A minibinder for the transcriptional regulator MraZ

The binder covers a surface of MraZ, a transcriptional regulator from Erysipelotrichia, made up of a helical stretch near the end of the chain, the neighboring strands and the first few residues. The helical part mixes oily side chains with many acidic ones. The binder has 77 residues in three helices.

Target, possibly a single domain of the protein: MFFGTYFHTLDNKGRIVIPSKLRAEAGRLVYILKGFDGALSIYKENEFDDLVKEIESLPFNKKNSRDYLRIQLASACQLEVDQQGRVQLPAHLLAKYGISKEVIIIGVGDHMEVWDKTTYEQYEKKVEQDFEKIAENLESHDL

Starting binder: SPLRFKSPEDKRRFRRLFRRFRRKMRRLKALAERGPDSPSGKQAYRTYMSWALIFVRLYEARNPDGLIEFLEMALAQ

Modelled complex:
Amino acid sequence: MFFGTYFHTLDNKGRIVIPSKLRAEAGRLVYILKGFDGALSIYKENEFDDLVKEIESLPFNKKNSRDYLRIQLASACQLEVDQQGRVQLPAHLLAKYGISKEVIIIGVGDHMEVWDKTTYEQYEKKVEQDFEKIAENLESHDL
Amino acid sequence: SPLRFKSPEDKRRFRRLFRRFRRKMRRLKALAERGPDSPSGKQAYRTYMSWALIFVRLYEARNPDGLIEFLEMALAQ
């Protein structure tokens, strides 16, 4: 399970270091693809295979969902984790997602996400509001 | 829609874990607000945000088993 928040920078070749606590979980090959809310998603190989199997299991009558997910998979890039634990991010994805020098990497269970720091800090406000609302509801209604 | 636990035992376990977690989250938030420029306050804020994000994602996915596992891991810290 990927867990935590890590602050990194891109180097001059667009590489980031996979946090050491996540590196054993990631293995030697990872898959990067478009993610939610302005982030790139990084999956380890077995988690990417599970994602592909999930998409392949969608019924034919779910054409809009299947087409959306197929477009997401078409953007997927297989990346090698080098001996220093770095991956080189595709420049076109960095540009599209506005990911500049300062980067936030988060573990969200079954995958990692890469965020531009400024974009992530704006997203944090929503996350805090959502968490506090959920927590208050659980406390009030006791499940 | 509400969380759907596999058993009443899992629901009770979640309630106990969540009460402890919520108390710790309030403490982290208070520490962050008290000393926002201090190293301990900054660390408290980062921990609060990391845990809040994971909790929200698992809750929105309606994943009670994942929530229990996460809460156990977080409270073991």

All structures and effects here come from comparing computer predictions, not from measurement. Each variant is built on the best design so far, called the working design, and compared with it.

Binder Ala52, in the second helix, rests against target Phe131. After A52S, how well does the binder bind? Better than before, by prediction, and the replacement is kept. Serine still touches Phe131, while binder Ser50 gains a hydrogen bond to target Thr5 and binder Leu53 trades contact with target Tyr123 for Trp115. The new hydroxyl has no evident partner, so the benefit may come from a small shift in how the helix sits.

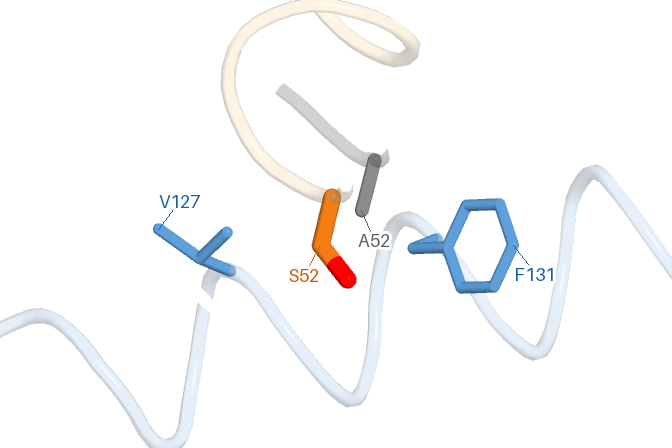
A52S beside target Val127 and Phe131, with the old side chain in gray, the new one in orange and target residues in blue. Only one of the repeated predictions is pictured each time, with dashes for its possible hydrogen bonds; the text counts only contacts that most of the models share.

Next door, binder Leu53 lies among target Ile106, Trp115, Tyr120 and Val127. What does L53E do to affinity? It is predicted to lower it sharply, so leucine stays. Glutamate hydrogen-bonds to Tyr120 but loses Ile106 and Trp115 and comes close to target Glu113. Binder Arg57 also loses its salt bridge to target Asp37. A negative charge in a largely oily pocket, beside another negative charge, is the likely problem.

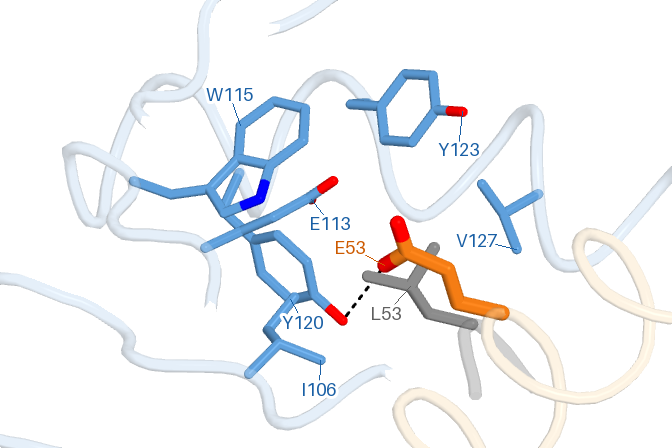
L53E among target Ile106, Glu113, Trp115, Tyr120 and Val127.

Should L53M, in that same pocket, bind worse than the working design? Yes, it is expected to, and it is dropped. Methionine touches target Ile106 and Tyr123 but gives up Trp115, Tyr120 and Val127. Being hydrophobic is apparently not enough: a slender, flexible chain seems to fit here less well than branched leucine.

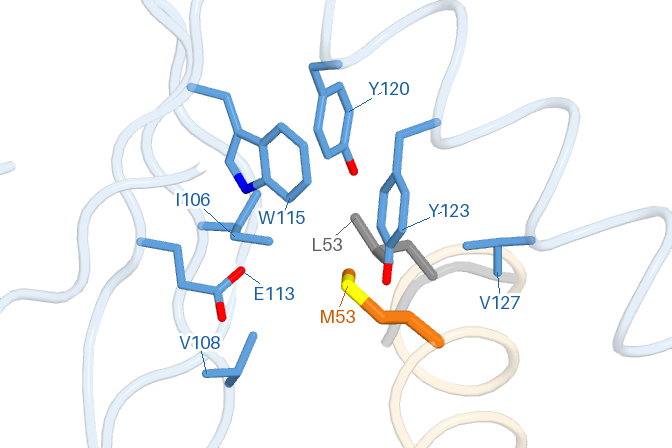
L53M among target Ile106, Trp115, Tyr120, Tyr123 and Val127.

Binder Arg22, in the first helix, forms salt bridges with target Glu132 and Glu139. Arg57, in the second, does so with target Asp37 and Glu113, and Glu69, in the third, lies against target Met1 and Phe3. How does the binder fare after R22L, R57T and E69A together? It is predicted to bind less well, and the variant is set aside. Leu22 and Thr57 still touch the target but cannot form salt bridges, while Ala69 keeps the glutamate's neighbors. Lost charge pairing is a plausible cause, though no single replacement can be blamed.

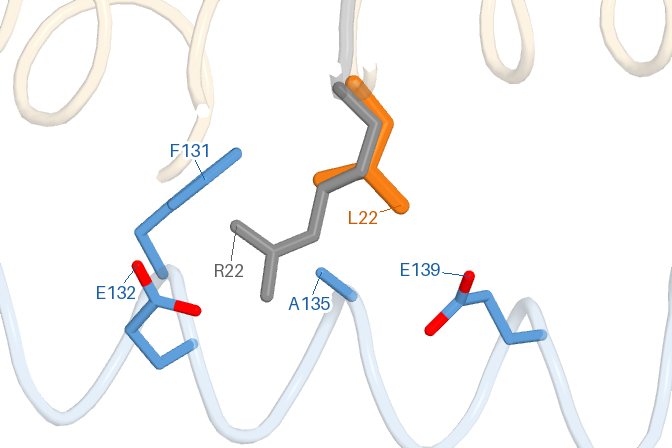
R22L near target Phe131, Glu132, Ala135 and Glu139.

Binder Leu53 still sits against target Ile106, Trp115, Tyr120 and Val127. What does L53Y do to affinity? It raises it in the prediction, and tyrosine joins the working design. The new side chain keeps all of those neighbors, reaches target Val108 and Glu113, and hydrogen-bonds to Glu113 and Trp115. The ring probably fills the oily pocket while its uncharged hydroxyl satisfies the polar groups there, a combination that leucine, methionine and glutamate cannot offer.

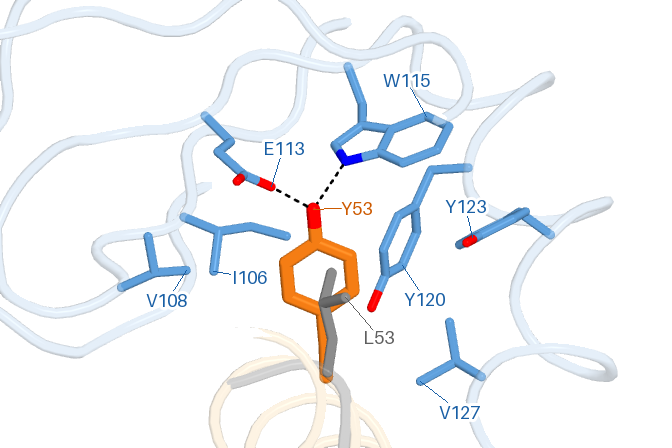
L53Y among target Ile106, Val108, Glu113, Trp115, Tyr120 and Val127.

Binder Lys29 pairs with target Glu128 and Glu132, Phe55 leans on target Phe131 and Leu138, and Glu69 touches target Met1 and Phe3. Should a variant with K29R, F55Q and E69K bind worse? Yes, much worse by prediction, and it is discarded. Arg29 retains only Glu132, Gln55 only Phe131, and Lys69 only Phe3. Putting a polar amide in place of a ring on the target's oily helical face looks costly, but the three effects are not separated.

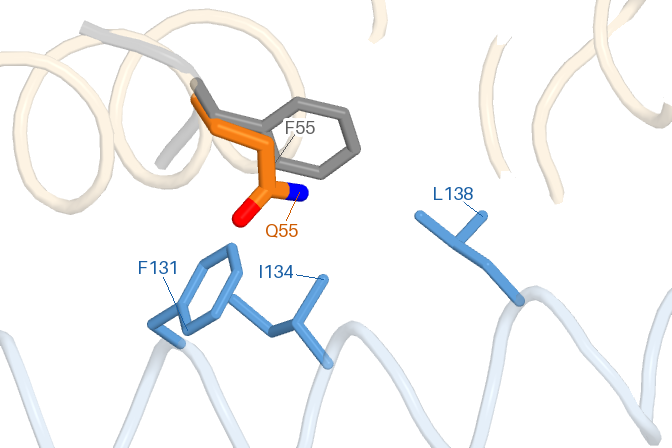
F55Q beside target Phe131, Ile134 and Leu138.

Binder Arg22 pairs with target Glu132 and Glu139, Tyr45 hydrogen-bonds to target Glu124, and Tyr53 occupies the pocket by target Trp115. After R22Y, Y45R and Y53L, how well does the binder bind? Far less well in the prediction, so the working design stands. Tyr22 lies along the target helix without salt bridges, and Arg45 gains one to target Glu128. Leu53 loses the hydrogen bonds to target Glu113 and Trp115. Since this reverses an earlier gain, position 53 is the leading suspect.

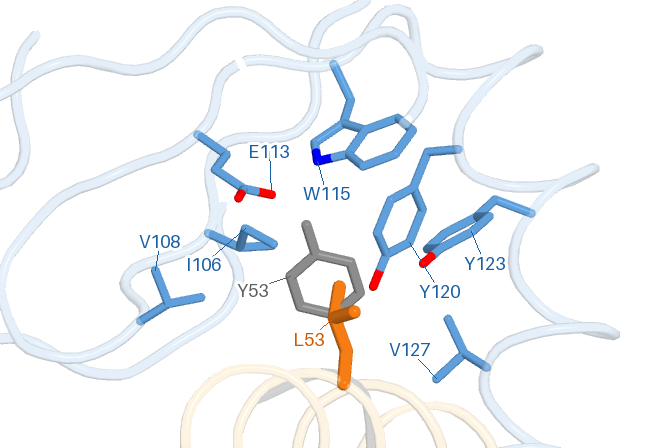
Y53L among target Ile106, Glu113, Trp115, Tyr120 and Val127.

What does Y45R alone do to affinity, given binder Tyr45's hydrogen bond to target Glu124? It leaves predicted affinity about unchanged, and tyrosine is retained. The hydrogen bond disappears, and arginine only grazes target Glu128. That bond seems dispensable, and Y45R by itself does not account for the previous variant's large loss.

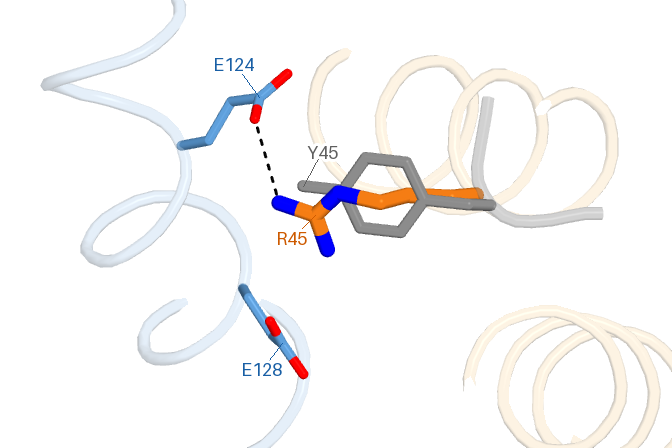
Y45R near target Glu124 and Glu128.

Binder Arg15, in the first helix, hydrogen-bonds to the backbone of target Asp142 and touches Leu143. Should R15K bind worse? No, it is expected to bind about equally well, and it is not adopted. Lysine keeps the contact with Leu143 but loses the hydrogen bond. A bond to the very end of the target chain, which may be mobile, is perhaps worth little.

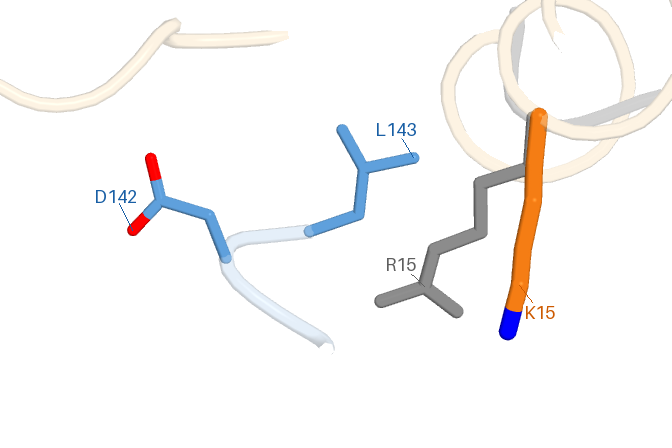
R15K beside target Asp142 and Leu143.

Along that helix, binder Arg15 meets the target's tail, Arg22 pairs with target Glu132 and Glu139, and Arg26 also pairs with Glu139. How well does the binder bind after R15K, R22Y and R26K? About as well as before, as modeled, and the arginines remain. Lys15 touches target Leu143, and Lys26 hardly reaches Glu139. Tyr22 lies on target Phe131, Ala135 and Glu139 and hydrogen-bonds to Glu132. Either its ring makes up for the lost salt bridges or they contribute little.

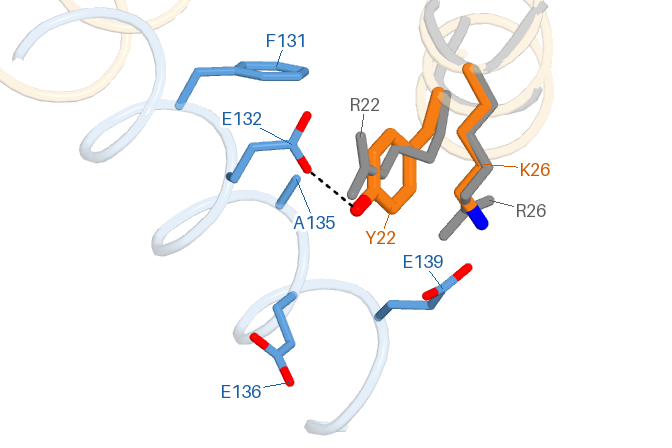
R22Y and R26K near target Phe131, Glu132, Ala135 and Glu139.

In the third helix, binder Phe70 rests on target Phe3. What does F70L do to affinity? The model leaves it essentially unchanged, so phenylalanine stays. Leucine touches Phe3 too, which suggests that this spot accepts an oily side chain with or without a ring.

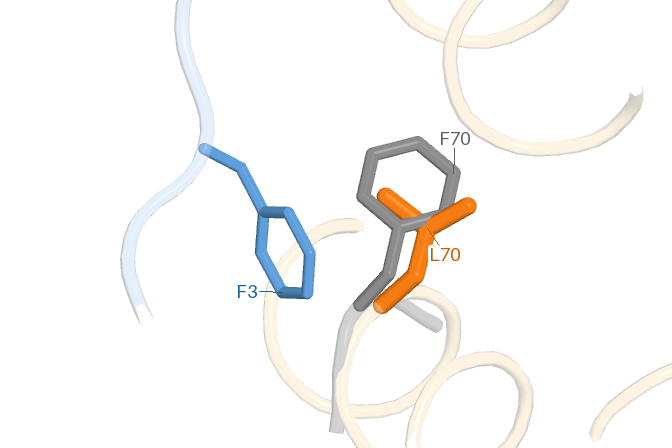
F70L beside target Phe3.

Binder Tyr48, in the second helix, lies against target Glu128 and hydrogen-bonds to Glu132. Should Y48F bind worse? No, predicted binding is much the same, and the replacement is not carried forward. The ring still meets Glu128, but the hydrogen bond goes with the hydroxyl. Water may serve Glu132 just as well.

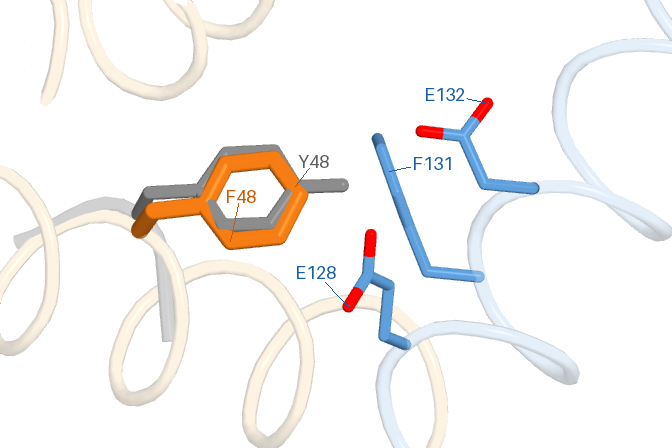
Y48F near target Glu128, Phe131 and Glu132.

Binder Lys29 forms salt bridges with target Glu128 and Glu132. After K29H, how well does the binder bind? It is expected to do about as well as before, and lysine keeps its place. Histidine offers a hydrogen bond to Glu128 instead. A polar contact appears sufficient here, without a full positive charge.

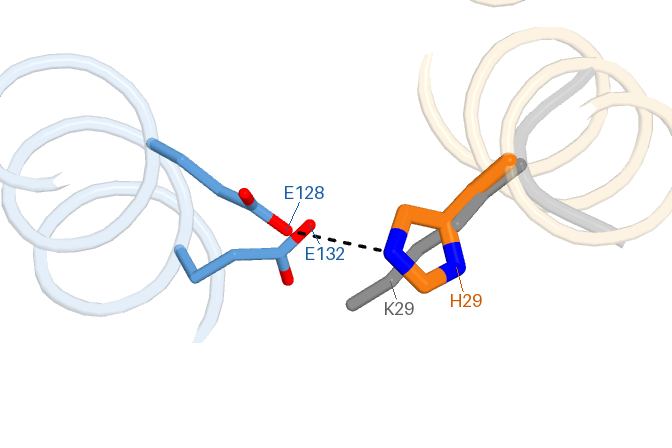
K29H beside target Glu128 and Glu132.

Binder Phe14 rests on target Leu138, Arg15 meets target Asp142 and Leu143, and Ser50 hydrogen-bonds to target Thr5. What do F14Y, R15Q and S50K together do to affinity? They are predicted to lower it, and none is kept. Gln15 preserves the arginine's contacts, but Tyr14 scarcely touches Leu138, and Lys50 meets Thr5 without a hydrogen bond. Poorer packing at 14 or the bulkier side chain at 50 could be responsible.

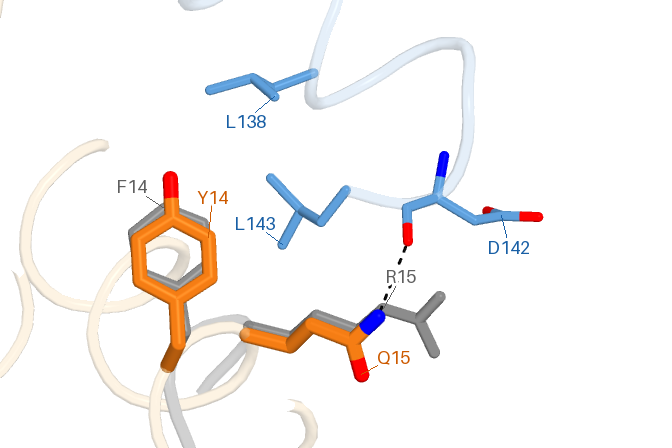
R15Q and F14Y near target Leu138, Asp142 and Leu143.

Binder Glu60, in the second helix, sits near the like charge of target Asp130. Should E60R bind worse? No, it is expected to bind about the same, and the working design is unchanged. Arginine forms a salt bridge with Asp130 but also approaches target Lys126. One repulsion may simply have been exchanged for another.

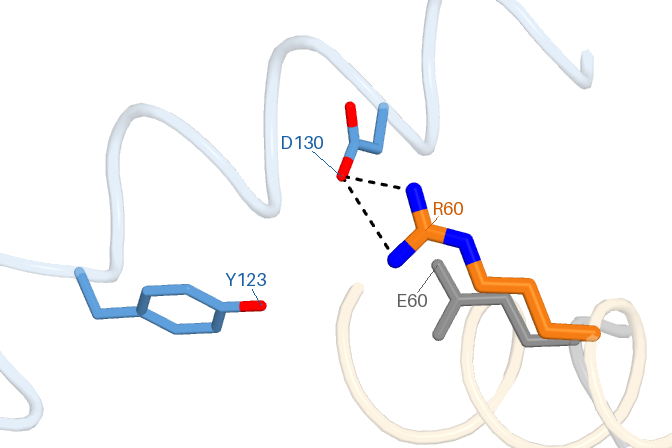
E60R near target Tyr123 and Asp130.

Binder Arg12, in the first helix, has no lasting contact with the target. In the third helix, Glu69 touches target Met1 and Phe3, and Met73 touches Phe3. How well does the binder bind after R12Q, E69A and M73W? It is predicted to do better, and all three enter the working design. Gln12 stays clear of the target, Ala69 keeps the same neighbors, and Trp73 covers Phe3 and reaches target Gly4. A broad ring with less charge beside it may suit this oily patch, but the credit belongs to the set.

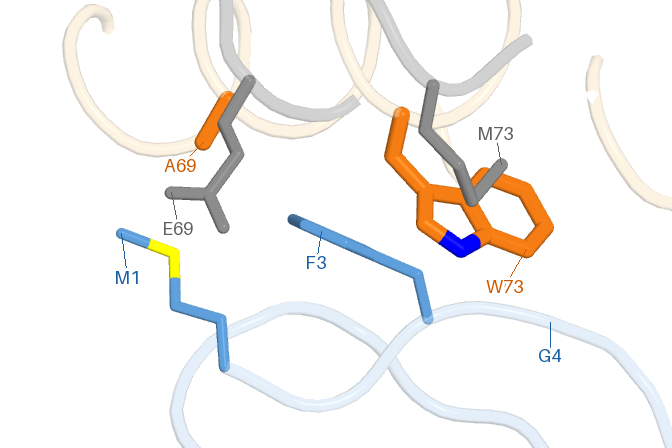
E69A and M73W beside target Met1, Phe3 and Gly4.

Binder Leu58, in the second helix, only brushes target Phe3 and Val108. What does L58H do to affinity? It lowers it in the model, so leucine stays. Histidine gains a hydrogen bond to the backbone of Val108, but binder Tyr53 loses its bond to target Trp115 and binder Arg57 its salt bridge to target Asp37. The polar ring seems to unsettle more valuable interactions nearby.

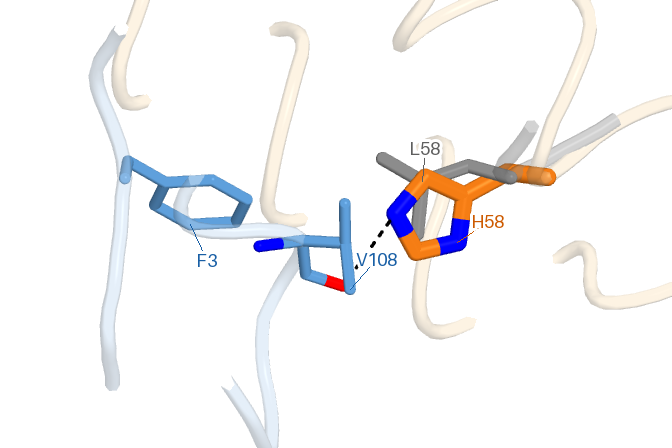
L58H near target Phe3 and Val108.

The best design overall carries R12Q, A52S, L53Y, E69A and M73W, and is predicted to bind far better than the starting binder, with a confidently modeled interface.

Final binder: SPLRFKSPEDKQRFRRLFRRFRRKMRRLKALAERGPDSPSGKQAYRTYMSWSYIFVRLYEARNPDGLIAFLEWALAQ

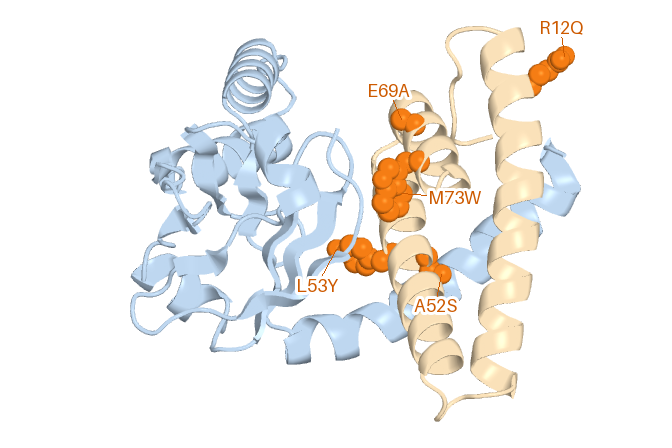
The final complex, with the target in pale blue, the binder in pale orange and the side chains that differ from the start as orange spheres.

The predictions favor a binder anchored by its second helix. The clearest preference is tyrosine at binder position 53, filling the pocket around target Ile106, Tyr120 and Val127 and hydrogen-bonding to Glu113 and Trp115. Serine is favored over alanine at 52. With less direct evidence, the models favor oily side chains such as binder Phe14 and Phe55 against the target face bearing Phe131 and Leu138, Arg57 between target Asp37 and Glu113, and Ala69 with Trp73 over the target's first residues.

Binder positions 15, 29, 45, 48, 60 and 70 tolerate the single replacements tried, and individual polar contacts with the target's acidic helix and tail seem to matter little. The predictions argue against glutamate or methionine at 53, against histidine at 58 and, more tentatively, against polar replacements on the oily face. A new hydrogen bond is unlikely to help if it comes at the expense of the fit around target Trp115.